User: The target is GFA, a glutathione-dependent formaldehyde-activating protein from Alphaproteobacteria: MTEQLTGGCACGAVRYEADGEIEFSFNCHCRKCQQATGTGHSSAFAVATSQVQFHGEIREYKASSDNGAATYSGFCPTCGSPLTSRTERFPDRIYIHAATLDDPSHFSPAFTVFEEAAQPWDPPMKELEAAPR
The starting nanobody is: QVQLVESGGGLVQPRGSLRLSCAASGFDDYLVKASWYRQAPGKEREMVSTISSDGGRTNYSDSVKGRFTISRDNAKNTVYLHMNSLKPEDTAVYYCNALFLYESPWGQGTQVTVSS
How does it sit?

Expert: Structures and binding effects here are all computed predictions, not measurements. Numbering is sequential along each chain. In the binder's CDR1, Y30 lies against target V113 and F114 and hydrogen-bonds to the F114 backbone, while V32 meets F24 and F111. In CDR3, L99, L101 and S104 cover a largely aromatic target patch of F24, F26, F90 and Y95, with Y102 and E103 beside T87 and R89. This design is the template until a variant outranks it.

User: Is weaker binding predicted with Y to E at position 30 and S to E at position 104?

Expert: Yes, weaker binding is predicted, and no reliable pose emerges. Both mutations put charge where the binder meets hydrophobic target residues, V113 and F114 for one and F90 for the other. Either could be responsible.

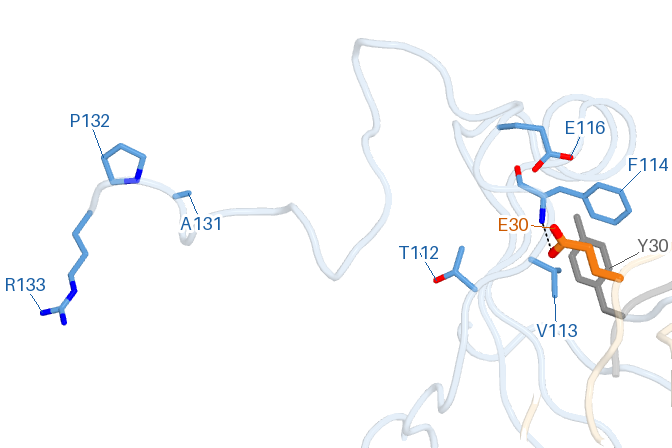
Y to E at position 30 near V113 and F114, with the old side chain gray, the new orange and target residues blue. In every panel, a dashed line is a polar contact in that particular model; a bond that most other predictions lack is treated as absent in the text.

User: Would Y to M at position 30 help or hurt?

Expert: It is predicted to hurt, leaving the pose uncertain. Methionine is hydrophobic but lacks the ring and hydroxyl that probably anchor Y30 at target F114.

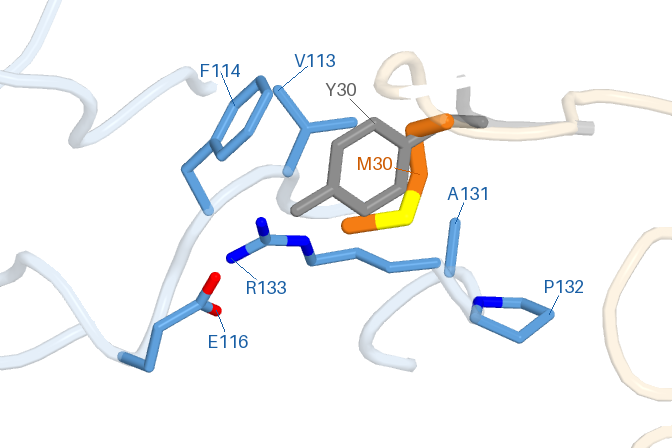
Y to M at position 30, near target V113 and F114.

User: Does Y to L at position 30 tighten predicted binding?

Expert: No, predicted binding is weaker, with no dependable placement. Leucine also lacks tyrosine's reach and hydroxyl, suggesting that hydrophobicity alone is insufficient here.

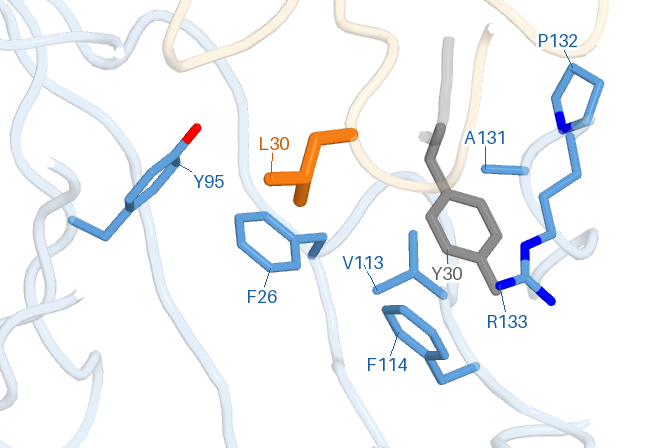
Y to L at position 30, overlaid on the earlier pose near target V113 and F114.

User: What happens with Y to F at position 30 and L to Y at position 101?

Expert: Predicted binding decreases, and the pose is unresolved. Phenylalanine drops the hydroxyl, while tyrosine may crowd the space L101 fills among target F24, F26, Y95 and V113. This round cannot separate the two.

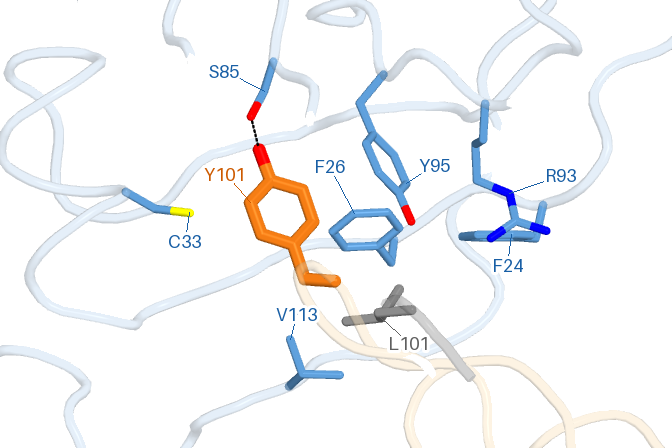
L to Y at position 101, among target F24, F26 and Y95.

User: Should F to L at position 27 with S to A at position 53 weaken predicted binding?

Expert: No, comparable binding is expected. Neither residue at binder position 27 touches the target consistently. A53 rests on target P132, which serine only grazes, but the template stays.

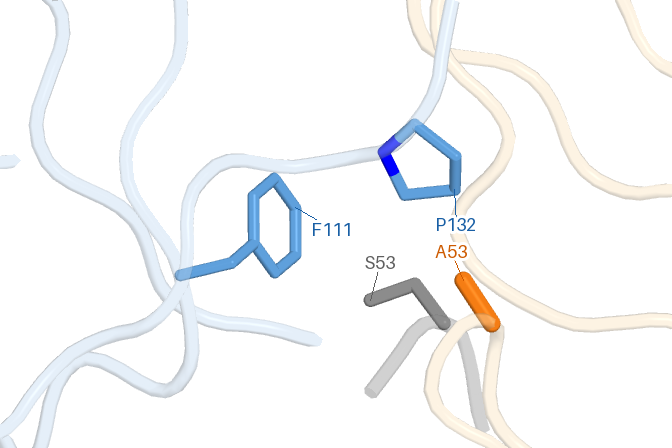
S to A at position 53, near target F111 and P132.

User: Would S to A at position 53 with S to D at position 104 help or hurt?

Expert: Hurt, the prediction says, and no convincing pose forms. Since A53 is tolerated in the previous round, aspartate is the likelier cause, bringing charge to where serine meets target F90.

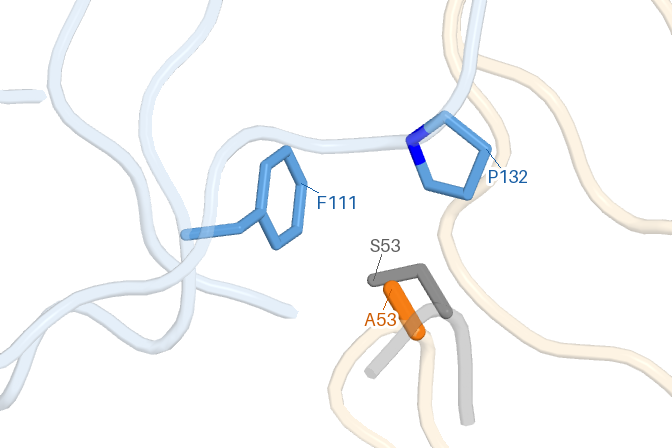
S to A at position 53, beside target P132 and F111.

User: Does L to V at position 99 bind more tightly in the model?

Expert: Yes, it is predicted to, and it becomes the template. Valine keeps leucine's contacts with target F24 and F90. Its compact, branched shape may fit better, though the contacts don't explain the gain. Binder D54 also now lies near the like-charged target E129.

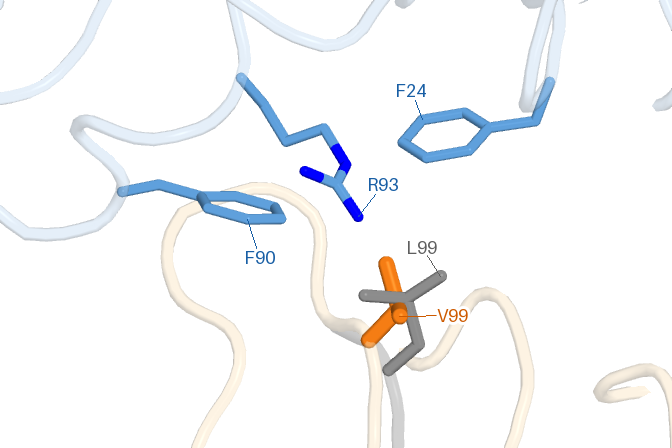
L to V at position 99, near target F24 and F90.

User: Suppose we introduce L to A at position 101 and S to N at position 104?

Expert: Expected binding decreases, without a trustworthy pose. Alanine removes most of the side chain lying against target F26, Y95 and V113, while asparagine adds polar bulk by F90. Either or both may matter.

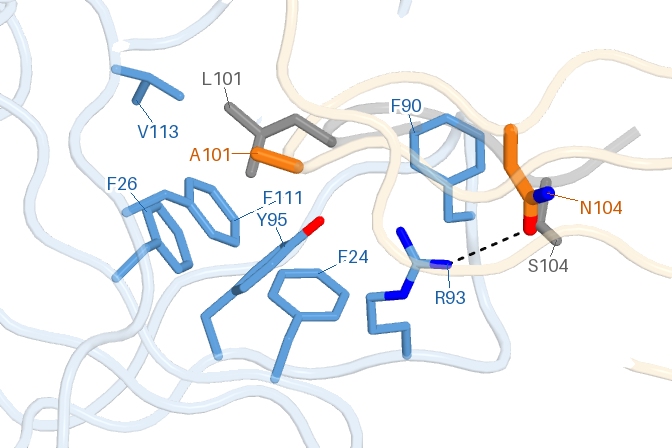
L to A at position 101 and S to N at position 104, with target F26, F90 and Y95.

User: Is weaker binding expected with E to G at position 103?

Expert: No, better binding is expected, so the template takes G103. Glutamate leans on target R89, whereas glycine only brushes F90 and R93. Its neighbors shift, however: binder Y102 gains contact with Y95, and S104 trades F90 for a hydrogen bond to R93. Glycine's flexibility may let the loop settle.

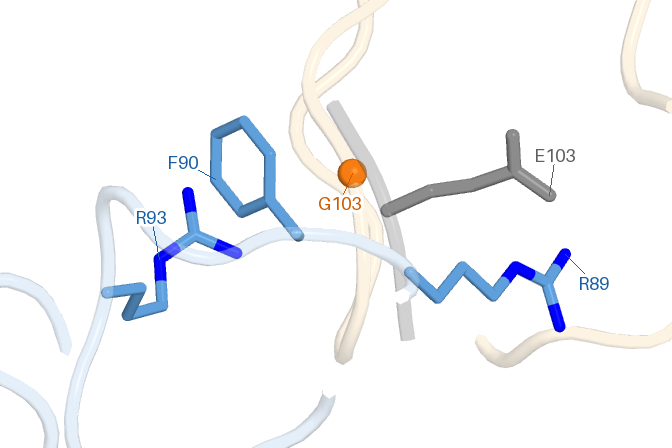
E to G at position 103, near target R89, F90 and R93.

User: Would D to E at position 54 with G to K at position 103 help or hurt?

Expert: They are predicted to hurt greatly, with no credible pose. Glutamate keeps a negative charge where D54 meets target E129, and lysine brings bulk and positive charge near R93. Repulsion is plausible at both sites.

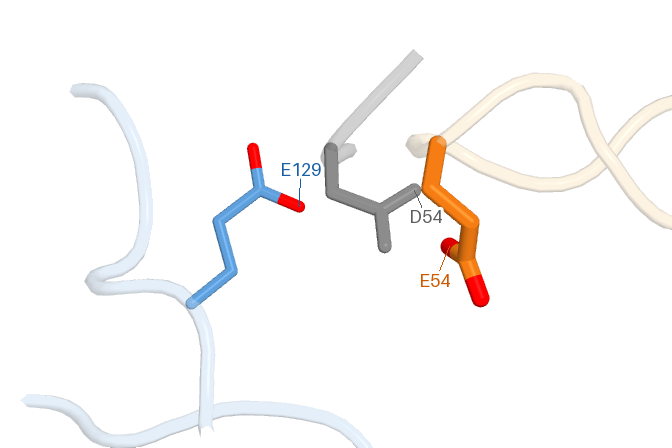
D to E at position 54, near target E129.

User: Does S to A at position 53 alone tighten predicted binding?

Expert: No, predicted binding is essentially unchanged, and the template keeps serine. Both residues now rest on target P132, so the hydroxyl seems dispensable.

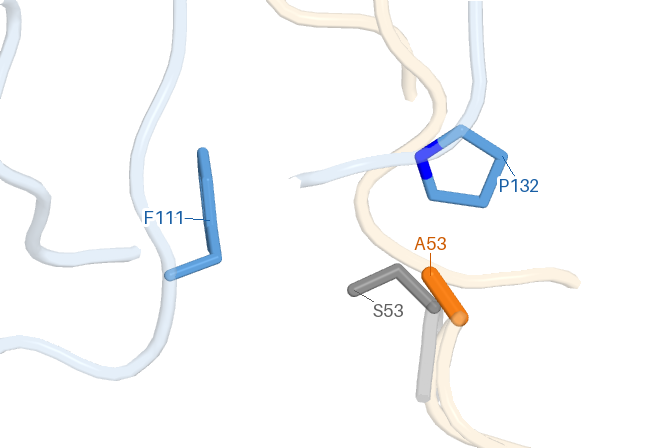
S to A at position 53, with target P132 and F111.

User: What happens with D to S at position 28 and Y to V at position 102?

Expert: Predicted binding stays put, as does the template. S28 gives up aspartate's faint contacts with target R89 and R133. V102 keeps T87 and exchanges Y95 for R89, while binder Y30 loses a hydrogen bond it makes to R133 in the template. Gains and losses might cancel.

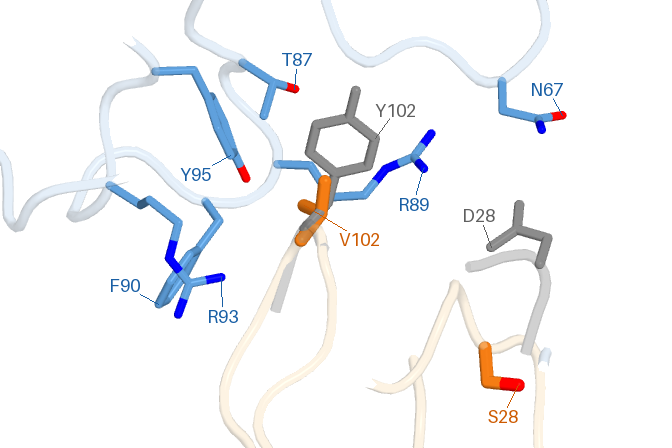
Y to V at position 102 and D to S at position 28, with target T87, R89 and Y95.

User: Is weaker binding predicted for Y to M at position 30 with S to G at position 104?

Expert: Yes, far weaker binding is predicted, and the pose is unreliable. The template's Y30 touches target V113, F114, A131 and R133, hydrogen-bonding to F114 and R133. Methionine alone already lowers predicted binding, and glycine may add to that by forfeiting serine's bond to R93.

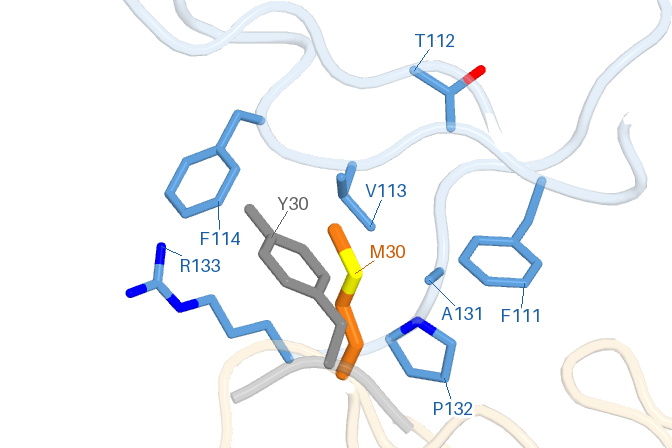
Y to M at position 30, overlaid on the earlier pose near target F114, A131 and R133.

User: Would D to P at position 29 with S to G at position 53 help or hurt?

Expert: The prediction is that they hurt badly, leaving no clear pose. D29 only skims target R89, P132 and R133, but proline could distort the backbone next to binder Y30. Glycine removes the side chain resting on P132. Neither effect is isolated.

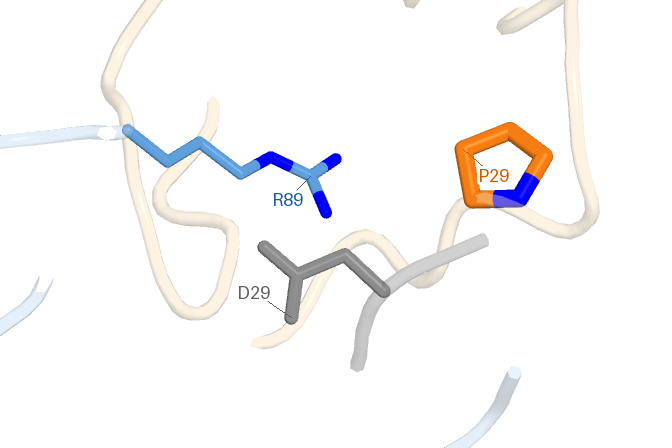
D to P at position 29, overlaid on the earlier pose near target R89.

User: Does S to I at position 104 give tighter predicted binding?

Expert: No, predicted binding is far weaker, with no settled placement. Isoleucine is bulkier than serine, and its side chain cannot hydrogen-bond to target R93. Together with earlier rounds, this suggests a preference for something small, polar and uncharged.

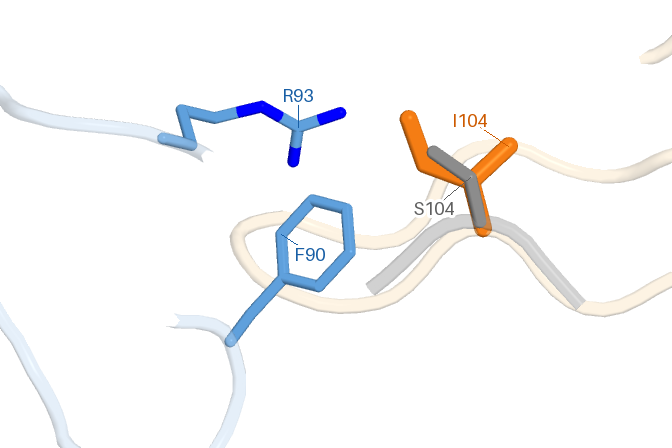
S to I at position 104, overlaid on the earlier pose near target F90 and R93.

User: Suppose we introduce S to W at position 52 and Y to V at position 102?

Expert: Predicted binding increases, and both enter the template. W52 just reaches target E23, where serine has no lasting contact. V102 again keeps T87 and swaps Y95 for R89. These modest changes don't explain the gain, and neither mutation is tested alone.

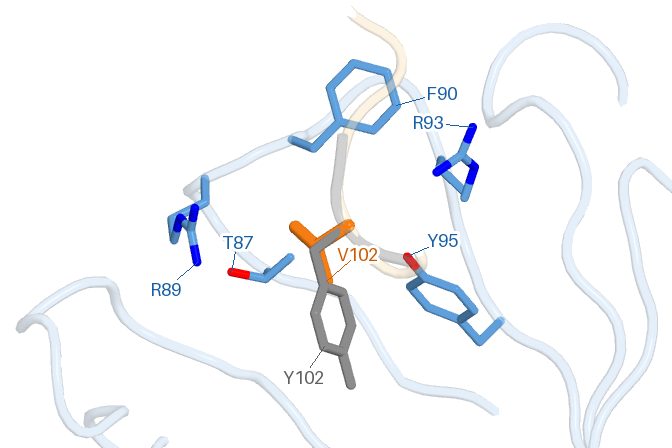
Y to V at position 102, near target T87, R89 and Y95.

User: Is weaker binding expected with D to V at position 54 and F to L at position 100?

Expert: No, better binding is predicted, and both are kept. D54 touches target A110, whereas V54 nestles against F111, E129 and A131, plausibly adding hydrophobic contact while removing charge near E129. L100 retains phenylalanine's backbone hydrogen bond to R93, though binder S104 loses its own bond to that residue. The credit belongs to the pair.

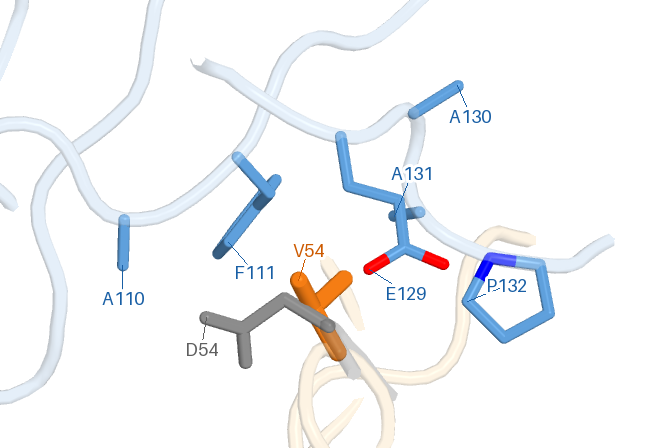
D to V at position 54, near target F111, E129 and A131.

User: Which design comes out best?

Expert: That last template, carrying W52, V54, V99, L100, V102 and G103. It has a confidently modeled interface and is predicted to bind far better than the start.
Its sequence is: QVQLVESGGGLVQPRGSLRLSCAASGFDDYLVKASWYRQAPGKEREMVSTIWSVGGRTNYSDSVKGRFTISRDNAKNTVYLHMNSLKPEDTAVYYCNAVLLVGSPWGQGTQVTVSS

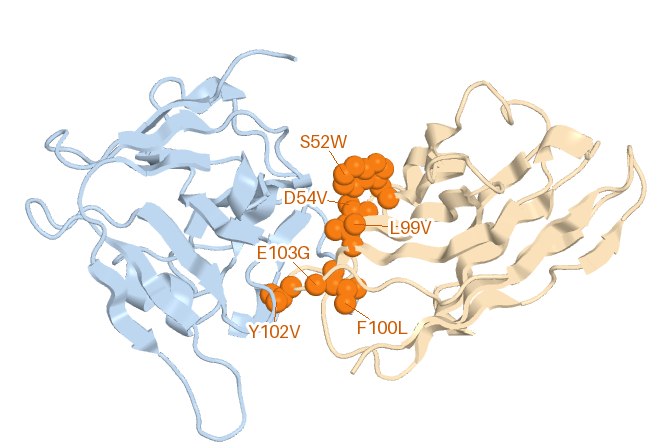
The final complex, with the target pale blue, the binder pale orange and changed side chains as orange spheres.

User: What does this target want from a binder?

Expert: The predictions favor tyrosine at binder position 30, lying along target V113, F114, A131 and R133 and hydrogen-bonding to F114 and R133. They favor aliphatic side chains on the aromatic patch: V32 against F24 and F111, V99 against F24, and L101 against F24, F26 and V113.

Backbone hydrogen bonds matter too, it appears. Binder L100, L101 and G103 all engage target R93, L101 also engages Y95, and L31 pairs with P132. Glycine is favored at binder position 103 and serine at 104, beside target F90. Serine or alanine suits 53, and the best design has valine at 54 and 102.

The predictions argue against replacing Y30 or putting bulk at 104. With less certainty, since those mutations come in pairs, they also disfavor resizing L101, proline at 29, lysine at 103, and acidic side chains at 54 or 104.